The target is the toxin CcdB from Enterobacterales: MSQFDVYRNPSVKSNPLWPYYLIIQHDYFEDLSTRLVVPLVSKNDLSLNQKRITPLVNVNGADYYVFTPAMTFLDAKKINKMDFVCNVTASRSEIISAFDALLTNT

The starting binder is an antibody Fv: VH: QVQLQQSGPEDVKPGASVKISCKASGYSLSDSNYSLNWVKQSPGKGLEWLAHIRSDGEIAYNPSLKSRATLTVDKSSSTVYLELRSLTSEDSSVYYCARLPAADSPTGEAYWGQGTTVTVSS VL: DIVMTQTPSSLPVSLGDQASISCRSSQSFQGFLAGFDVEWYLQKPGQSPKLLIYKASNRASGVPDRFSGSGSGTDFTLKISRVEAEDLGIYYCFQPLYVPLTFGAGTKLELK

Co-folded model of the target and the binder:
């Protein structure tokens, strides 16, 4: 599993709200027991105005908000390789800029 | 000083279309703290959200409208329109426009228009 | 669609009573969405709705402190510590985040 990998959310309680999540942790820190992750939420499902901190990524032909305010962590052992969907490294600059905006207003 | 002034009552026949308006004053439609919404209230029933336009111009509709509605904006007059097509008696309601806080906004201010009554009768 | 279930549908009170209105969502707002929770509106007879509470617990400007909101996840509550005559009307909970945006069916606060 690598930075900007997208995985299916296996939780039936939460996957109707956020069907995927995105790994944001840099690969240099892959030996840690946890991974920093961000939910991906369908563009059509949310009413948001703060686009600066919620950039869009395309997953399987549909647009999703990278919902940076909901950054959390997962136990790395609980991330199943069978849930891997795609990698969105092509959107790195938008994603990093969103965290810069959220964390430092820059 | 924020005001939402809605157009007057409409009496129409089944199958017709109606276009109702909401003129916003005292705030900018581009203000990222808010969205402008249309909300329906049928007699003896509660409130139903129909559509909104967000501060960046993006529009969303309730699927219950079955593509019968079009929301448009005249930015020069700060007026938002809702057109409803193929009307039936089920569309007889009061229609509110409302400037509601965006879900991701730090502010909690809401302003509602006076409502527009649409009556569909044969 | 997220369903917002209000209870009770009618709440008869005497003036000065405490009143409590419940709203339950069909989807959890717990965790990353906790700050985008429920709004509460009051609609008095013949008037447009007015915002009382936003983000589950914040009072809107000009709303008396006898109104309080609480809750998280799926369960939200509006409380009125001492009901006054001006508080009578229909209360709606509202979720402003997931399209389509949805209201509860309403709770009528009325005199016994």
């Amino acid at each position: 599993m690598s930075q900007f990998d997208v995985y299916r959310n296996p939780s039936v309680k939460s996957n109707p709200l956020w069907p995927y999540y995105l790994i944001i942790q840099h690969d240099y820190f892959e030996d840690l027991s946890t991974r920093l992750v961000v939910p991906l939420v369908s563009k059509n499902d949310l009413s948001l105005n703060q686009k600066r901190i919620t950039p869009l990524v395309n997953v399987n032909g549909a647009d999703y908000y990278v919902f940076t305010p909901a950054m959390t962590f997962l136990d790395a052992k609980k991330i199943n390789k069978m849930d891997f969907v795609c990698n969105v490294t092509a959107s790195r600059s938008e994603i990093i800029s969103a965290f810069d905006a959220l964390l430092t207003n820059t | 000083q924020v005001q939402l002034q809605q157009s007057g009552p409409e009496d129409v026949k089944p199958g017709a279309s109606v276009k109702i308006s909401c003129k916003a004053s005292g705030y900018s439609l581009s203000d990222s703290n808010y969205s402008l919404n249309w909300v329906k209230q049928s007699p003896g029933k509660g409130l139903e959200w129909l559509a909104h336009i967000r501060s960046d111009g993006e529009i969303a509709y309730n699927p219950s409208l079955k593509s019968r509605a079009t929301l448009t904006v005249d930015k020069s007059s700060s007026t938002v329109y809702l057109e409803l097509r193929s009307l039936t008696s089920e569309d007889s309601s009061v229609y509110y426009c409302a400037r509601l806080p965006a879900a991701d906004s730090p502010t909690g201010e809401a302003y509602w228009g006076q409502g527009t009554t649409v009556t569909v009768s044969s | 669609d997220i369903v917002m279930t209000q209870t009770p549908s009618s709440l008869p009170v005497s003036l000065g009573d405490q009143a409590s209105i419940s709203c339950r969502s069909s989807q959890s707002f717990q965790g990353f969405l906790a700050g985008f929770d429920v709004e509460w509106y009051l609609q008095k007879p013949g008037q447009s709705p007015k915002l009382l509470i936003y983000k589950a617990s914040n009072r809107a400007s000009g709303v008396p402190d006898r109104f309080s909101g609480s809750g998280s996840g799926t369960d939200f509550t509006l409380k009125i510590s001492r009901v006054e005559a001006e508080d009578l009307g229909i209360y709606y909970c509202f979720q402003p985040l997931y399209v389509p945006l949805t209201f509860g069916a309403g709770t009528k606060l009325e005199l016994k």

Binder residues carry the prefix H: (heavy chain) or L: (light chain), and target residues carry none. Numbering is sequential along each chain. All structures and binding changes here are computed, and none is measured in the laboratory.

The site centers on a target loop running from Leu46 to Lys51, just after a helical turn from Lys43 to Asp45. The heavy chain mainly meets its polar side, including Asn49, Gln50 and Lys51. The light chain meets Asp45 to Leu48 and a hydrophobic surface that includes Leu17, Phe67 and Ala70. Each mutant is compared with the parent sequence, meaning the best design so far.

## Mutant 1: L:Val99

In CDR-L3, L:Val99 rests against Asp45 and shares a backbone hydrogen bond with it. Does L:Val99 to Tyr push predicted affinity up or down?

Result: Up, and this becomes the parent sequence. Tyrosine keeps the backbone bond and lies against Leu46 and Ser47, although H:His52 and H:Arg54 lose contacts there. The broad ring probably covers this stretch better than valine can.

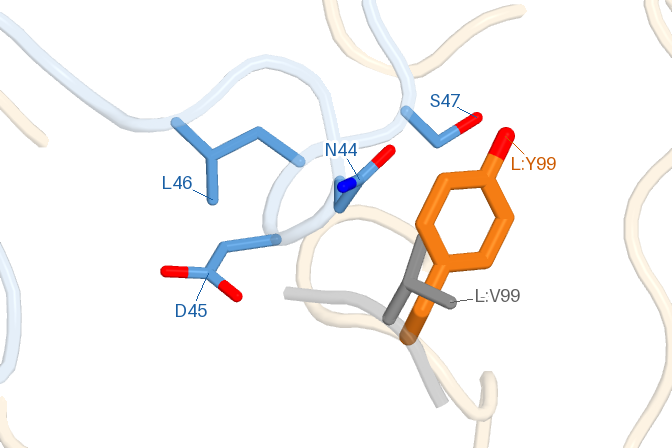
L:Val99 to Tyr beside Asp45, Leu46 and Ser47, with the old side chain gray, the new one orange and target residues blue. Each close-up shows one of several predicted models, with close polar atoms joined by dashes; the description keeps to bonds found in a majority of the models.

## Mutant 2: L:Tyr99

L:Tyr99 now covers Leu46 and Ser47. Is L:Tyr99 to Lys likely to harm predicted binding?

Result: Yes, likely harmful. Lysine touches the same residues and keeps the bond to Asp45, so the contacts alone do not explain the loss. A flexible, charged chain may be a poor replacement for a flat ring.

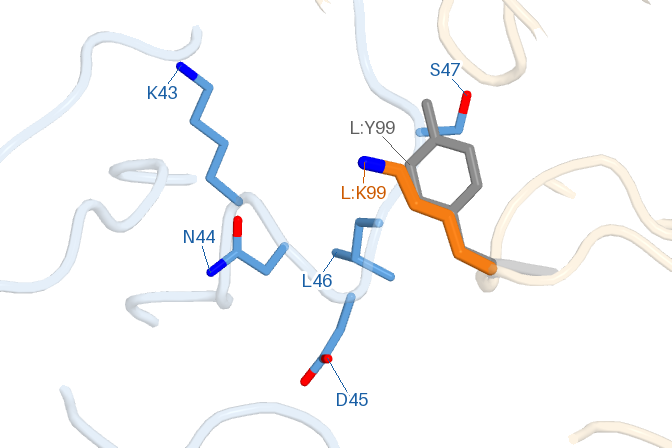
L:Tyr99 to Lys beside Asp45, Leu46 and Ser47.

## Mutant 3: H:Asp104 and L:Tyr99

In CDR-H3, H:Asp104 nestles against Leu48, Asn49 and Gln50, hydrogen bonding to the backbone of the latter two. Is a mutant with H:Asp104 to Glu and L:Tyr99 to Val, which removes the ring over Leu46 and Ser47, predicted to be the better binder?

Result: No, predicted far worse, and it cannot be placed reliably on the target. The starting design docks with L:Val99, so suspicion falls on glutamate, whose extra length may misplace the carboxylate.

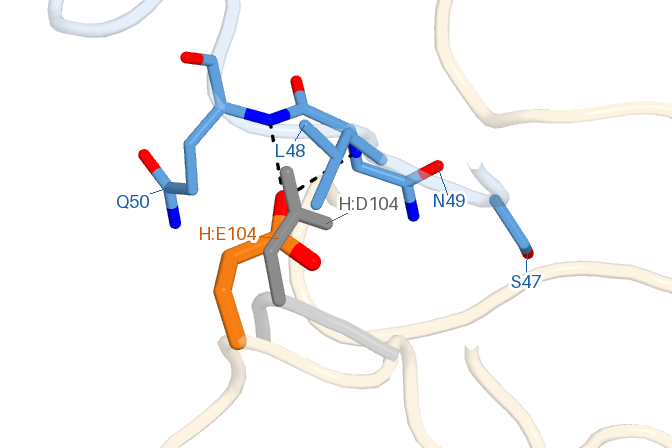
H:Asp104 to Glu with Leu48, Asn49 and Gln50.

## Mutant 4: L:Phe32

In CDR-L1, L:Phe32 touches Leu17, Trp18, Pro39, Val41, Phe67 and Ala70. Would you expect L:Phe32 to Leu to raise or lower affinity?

Result: Neither, the prediction suggests. Leucine trades those contacts for Thr72, while L:Phe36 reaches Pro69 and L:Gln27 reaches Leu17. Neighboring residues may be compensating.

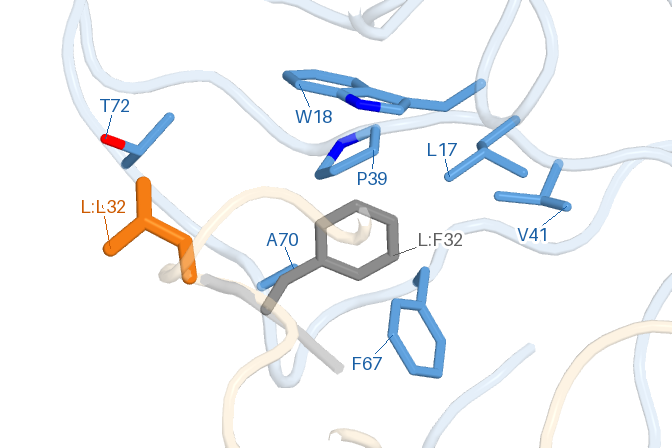
L:Phe32 to Leu with Trp18, Phe67, Ala70 and Thr72.

## Mutant 5: H:Ser32

In CDR-H1, H:Ser32 makes a backbone hydrogen bond to Asn49. Is H:Ser32 to Thr expected to hurt binding?

Result: No, likely neutral. Threonine keeps that bond and adds another to Gln50. Because these involve the backbone, the extra methyl group probably matters little.

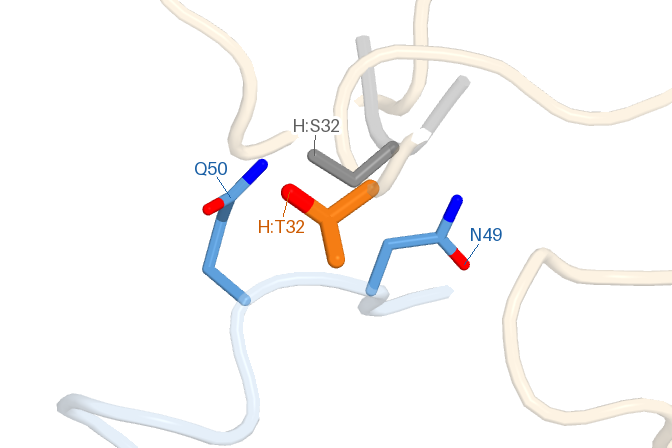
H:Ser32 to Thr near Asn49 and Gln50.

## Mutant 6: L:Phe32

L:Phe32 spans the hydrophobic surface from Leu17 to Ala70. Is the L:Phe32 to Trp mutant predicted to bind better?

Result: No, predicted comparable. Tryptophan retains only Phe67 and Ala70. With smaller and larger hydrophobic side chains both tolerated, this seems to be an accommodating surface with no strict size requirement.

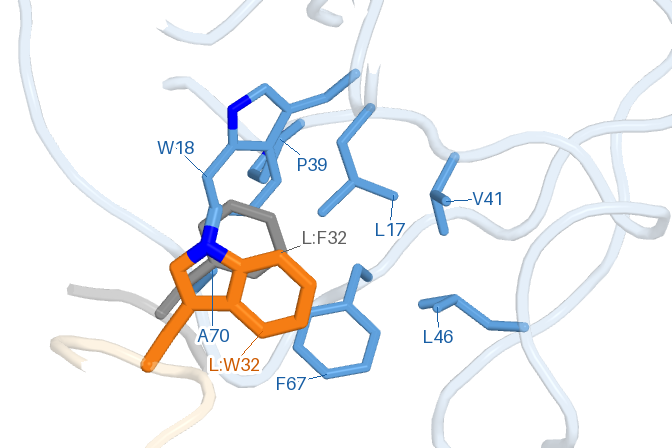
L:Phe32 to Trp with Leu17, Trp18, Phe67 and Ala70.

## Mutant 7: H:Ser55 and L:Leu97

H:Ser55, in CDR-H2, only grazes Asn49. L:Leu97, in CDR-L3, leans on Leu46 and pairs its backbone with that of Ser47. Which way do H:Ser55 to Ala and L:Leu97 to Ile move predicted affinity?

Result: Neither way, it seems. Alanine stays marginal, while isoleucine gives up Leu46 but holds the bond to Ser47. The backbone may be what counts at L:97.

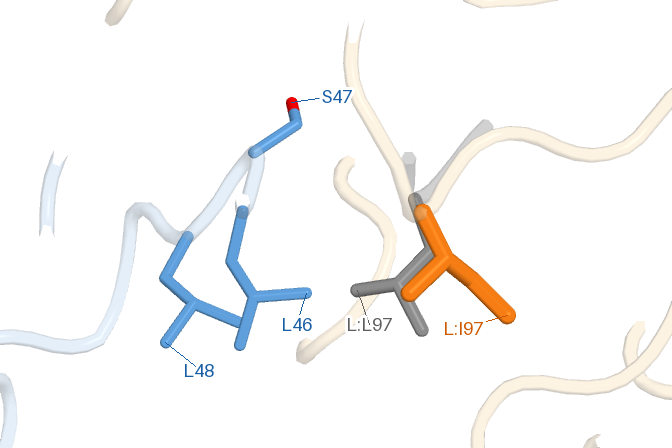
L:Leu97 to Ile beside Leu46, Ser47 and Leu48.

## Mutant 8: H:Ser32

H:Ser32 holds Asn49 through a backbone bond. Is H:Ser32 to Gly likely to damage modelled binding?

Result: No, likely neutral. The bond survives without any side chain, suggesting that the serine hydroxyl contributes little.

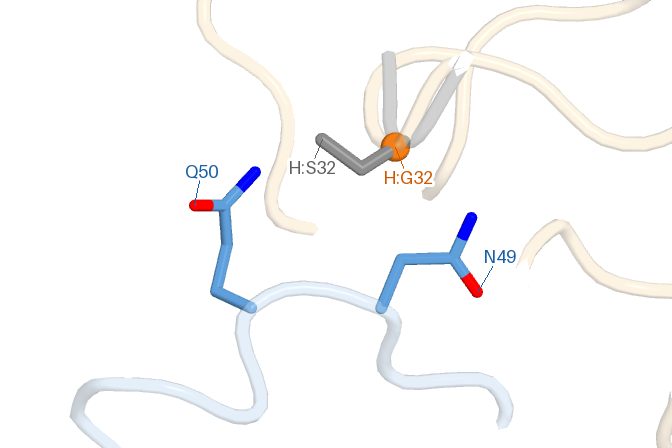
H:Ser32 to Gly near Asn49 and Gln50.

## Mutant 9: H:Ser35 and L:Tyr99

H:Ser35, in CDR-H1, brushes Asn49, and L:Tyr99 covers Leu46 and Ser47. Do H:Ser35 to Thr and L:Tyr99 to Asn give a better predicted binder?

Result: No, predicted worse. Threonine remains peripheral. Asparagine keeps the backbone bond to Asp45 but leaves Leu46 and Ser47, which is the likelier cause, though neither substitution is tested alone.

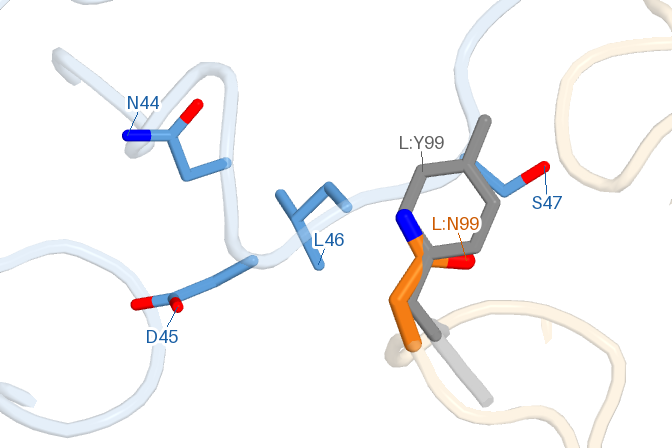
L:Tyr99 to Asn beside Asp45, Leu46 and Ser47.

## Mutant 10: H:Arg54 and L:Leu97

H:Arg54, in CDR-H2, now only skims Leu46 to Asn49 and Tyr65. L:Leu97 contacts Leu46 and bonds to the Ser47 backbone. Do H:Arg54 to Ile and L:Leu97 to Ser send predicted affinity up or down?

Result: Up, and both enter the parent sequence. Isoleucine lightly touches Leu48, Asn49 and Lys51, and serine preserves the Ser47 bond. L:Tyr98 gains contact with Asp45, and L:Gln27 with Leu17. The arginine sits near Lys51 in the starting design, so removing its charge may ease repulsion, but the credit cannot be divided.

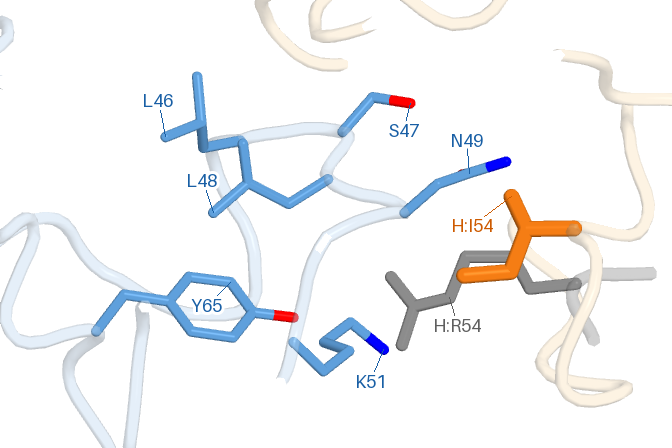
H:Arg54 to Ile with Leu48, Asn49, Lys51 and Tyr65.

## Mutant 11: L:Phe36 and L:Tyr99

L:Phe36, in CDR-L1, lies against Leu48 and Phe67. L:Tyr99 now covers Asp45 to Ser47 and also hydrogen bonds to Ser47. Are L:Phe36 to Val and L:Tyr99 to Asn expected to be harmful?

Result: Yes, likely harmful. Valine makes no lasting contact. Asparagine keeps the hydrogen bonds but no longer covers Leu46 and Ser47, and H:Glu58 loses its salt bridge to Lys43. New polar contacts from CDR-H2 apparently cannot replace the lost aromatic packing.

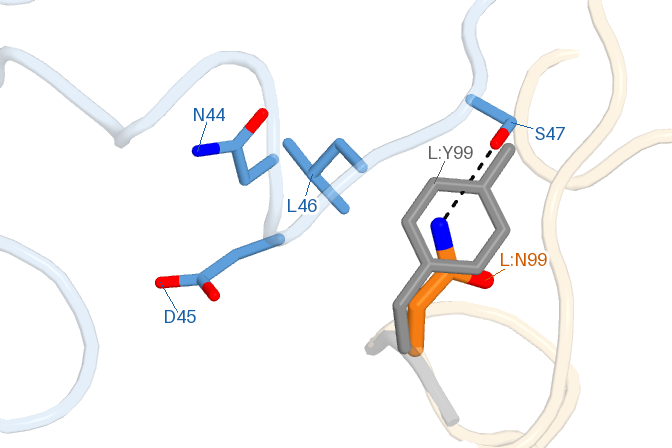
L:Tyr99 to Asn with Asn44, Asp45, Leu46 and Ser47.

## Mutant 12: H:Asp104 and L:Tyr98

H:Asp104 bonds to the backbone of Asn49 and Gln50, while L:Tyr98, in CDR-L3, touches Leu17, Asp45 and Leu46. Is the mutant with H:Asp104 to Met and L:Tyr98 to Lys predicted to bind better?

Result: No, predicted far worse. Methionine meets Leu48, Gln50 and Phe67 but loses the hydrogen bonds, and lysine retains only Leu17. Either change could be costly, since each loosens the hold on the central loop.

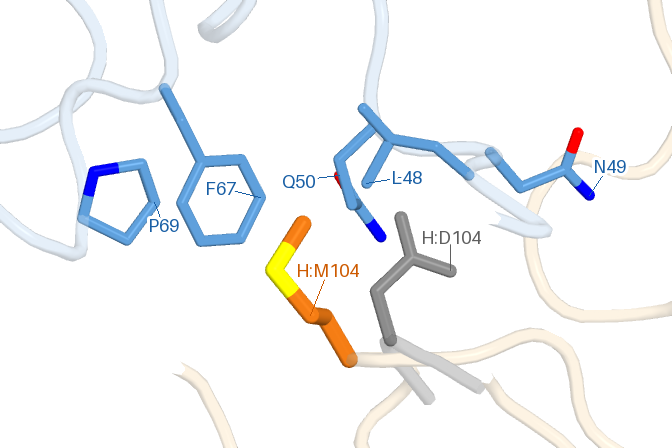
H:Asp104 to Met with Leu48, Asn49, Gln50 and Phe67.

## Mutant 13: H:Asp104 and L:Gln27

H:Asp104 grips Leu48 to Gln50, and L:Gln27, in CDR-L1, rests on Pro16 and Leu17. What do H:Asp104 to His and L:Gln27 to Val do to predicted affinity?

Result: They lower it. Histidine touches only Phe67, valine keeps only Leu17, and L:Phe36 leaves Leu48 and Phe67. The substitutions are not separated, but the loss fits a need for a short carboxylate facing the loop backbone.

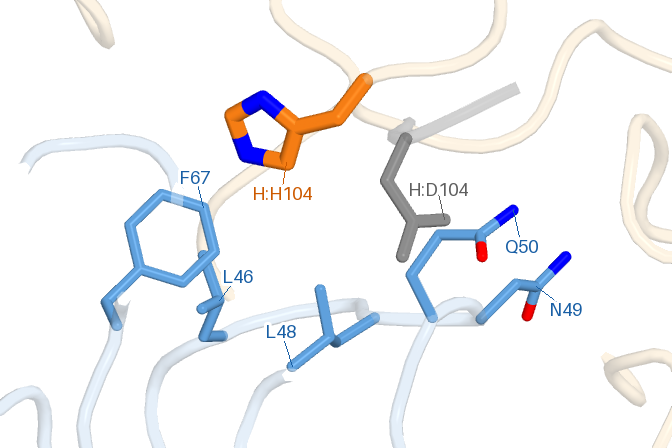
H:Asp104 to His with Leu48, Asn49, Gln50 and Phe67.

## Mutant 14: L:Leu101

L:Leu101, in CDR-L3, makes only glancing contact with Ser47. Is L:Leu101 to Asp likely to harm predicted binding?

Result: Yes, and severely. Aspartate is just as distant, and L:Tyr99 loses its hydrogen bond to Ser47. That hardly explains so large a drop. Leucine may support CDR-L3 from a sheltered position where a charge is costly.

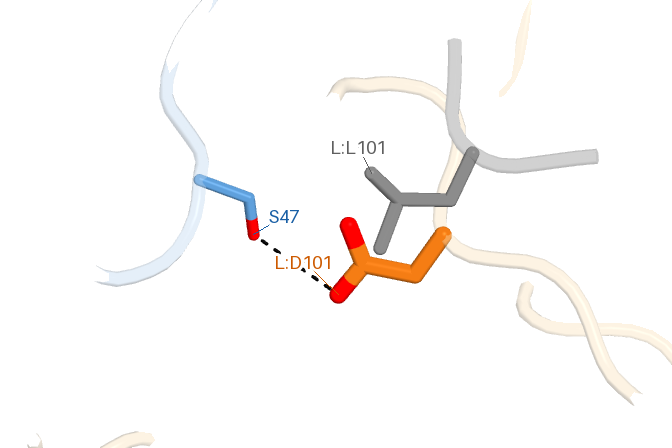
L:Leu101 to Asp near Ser47.

## Mutant 15: L:Ser28

L:Ser28, in CDR-L1, just reaches Leu17. Is L:Ser28 to Tyr predicted to make the better binder?

Result: No, predicted comparable. Tyrosine reaches Lys13, and other CDR-L1 residues exchange partners around Trp18, Phe67 and Pro69. Added contact at this edge seems to bring little.

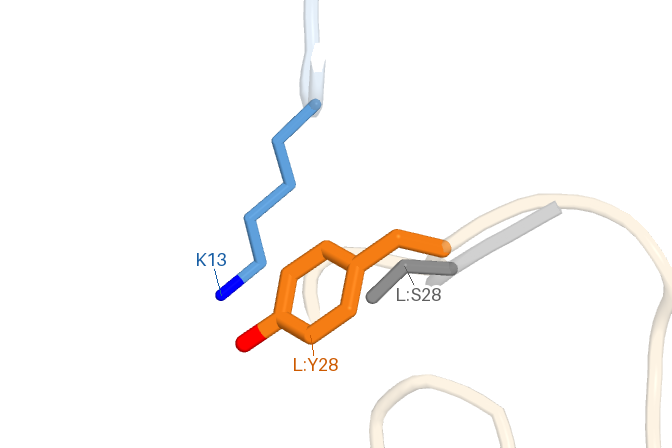
L:Ser28 to Tyr near Lys13.

## Mutant 16: H:Asp31, H:Ser32 and L:Ser28

H:Asp31 grazes Asn49, H:Ser32 makes a backbone bond to it, and L:Ser28 brushes Leu17. Do H:Asp31 to Ser, H:Ser32 to Glu and L:Ser28 to Gln move predicted affinity up or down?

Result: Down. None of the new residues keeps a stable contact, and L:Tyr99 loses its bond to Ser47. Since threonine and glycine are tolerated at H:32, long, charged glutamate may disturb CDR-H1, though the other substitutions could contribute.

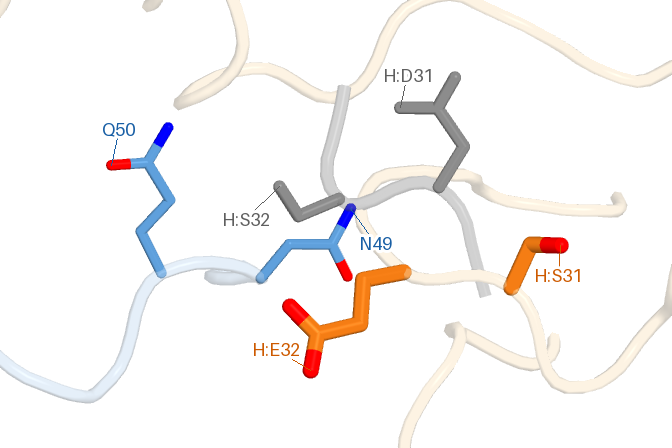
H:Asp31 to Ser and H:Ser32 to Glu near Asn49 and Gln50.

## Mutant 17: H:Ser35, L:Phe32 and L:Tyr98

H:Ser35 now has no consistent partner. L:Phe32 touches Trp18, Pro39, Ala70 and Thr72, and L:Tyr98 touches Leu17, Asp45 and Leu46. Are H:Ser35 to Asp, L:Phe32 to Leu and L:Tyr98 to Phe expected to harm binding?

Result: No, likely beneficial, and all three join the parent sequence. H:Asp35 and H:Ser55 now hydrogen bond to Asn49, replacing backbone bonds from H:Ser32 and H:Tyr34. L:Phe98 keeps the tyrosine's contacts, L:Leu32 keeps only Trp18, and L:Leu33 gains Phe67 and Pro69. The leucine substitution is neutral in mutant 4, so the new hold on Asn49 is a plausible but unproven cause.

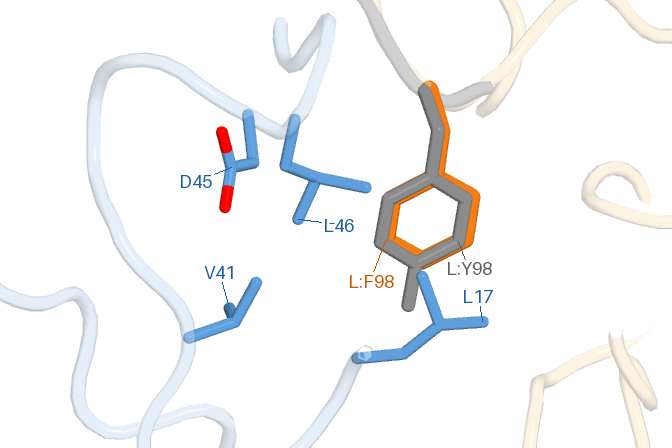
L:Tyr98 to Phe with Leu17, Val41, Asp45 and Leu46.

## Mutant 18: H:Glu58

H:Glu58, in CDR-H2, forms salt bridges with Lys43 and Lys51. Is the H:Glu58 to Met mutant predicted to be the better binder?

Result: No, predicted far worse. Methionine cannot pair with the lysines and only skims Tyr65. H:Asp35 and H:Asp104 also lose their bonds to Asn49, suggesting that the salt bridges help position the heavy chain.

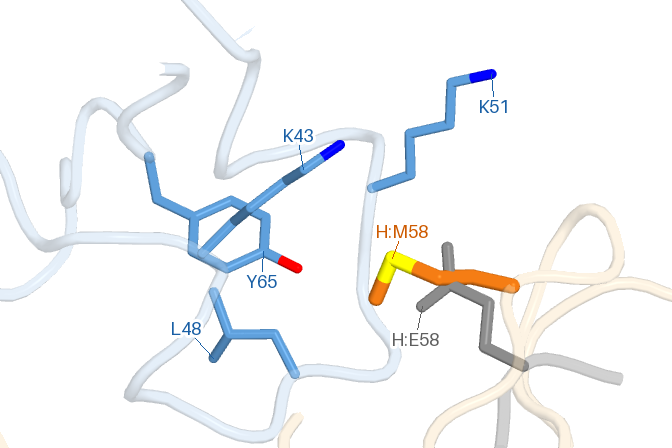
H:Glu58 to Met with Lys43, Leu48, Lys51 and Tyr65.

## What the predictions favor

The best design overall is mutant 17: VH: QVQLQQSGPEDVKPGASVKISCKASGYSLSDSNYDLNWVKQSPGKGLEWLAHIISDGEIAYNPSLKSRATLTVDKSSSTVYLELRSLTSEDSSVYYCARLPAADSPTGEAYWGQGTTVTVSS VL: DIVMTQTPSSLPVSLGDQASISCRSSQSFQGLLAGFDVEWYLQKPGQSPKLLIYKASNRASGVPDRFSGSGSGTDFTLKISRVEAEDLGIYYCFQPSFYPLTFGAGTKLELK

It carries H:Ser35 to Asp, H:Arg54 to Ile, L:Phe32 to Leu, L:Leu97 to Ser, L:Tyr98 to Phe and L:Val99 to Tyr. It is predicted to bind far better than the starting design, with moderate confidence in the modelled interface.

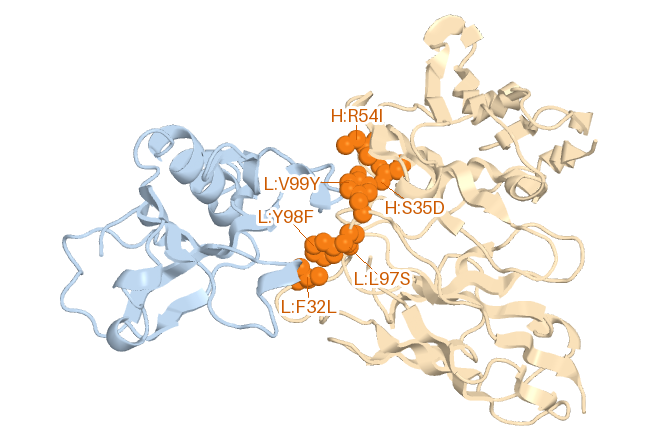
The final complex, with the target pale blue, the binder pale orange and side chains that differ from the start shown as orange spheres.

On the heavy chain, the predictions favor well-placed acids. H:Asp104 holds the backbone of Asn49 and Gln50, H:Glu58 pairs with Lys43 and Lys51, and H:Asp56 also pairs with Lys51. Aspartate at H:35, facing Asn49, and an uncharged residue at H:54 look helpful, although each arrives with other substitutions.

On the light chain, they favor backbone bonds from L:97 and L:99 to Ser47 and Asp45, with tyrosine at L:99 and rings at L:98 and L:36 covering Leu17, Leu46 and Phe67. There is more freedom at L:28, among hydrophobic residues at L:32, and among small residues at H:32.

They argue against replacing H:Asp104, even with glutamate, removing the charge at H:58, or exchanging the CDR-L3 rings for lysine, asparagine or valine. They also favor keeping L:Leu101 and avoiding an acid there, however slight its contact with the target.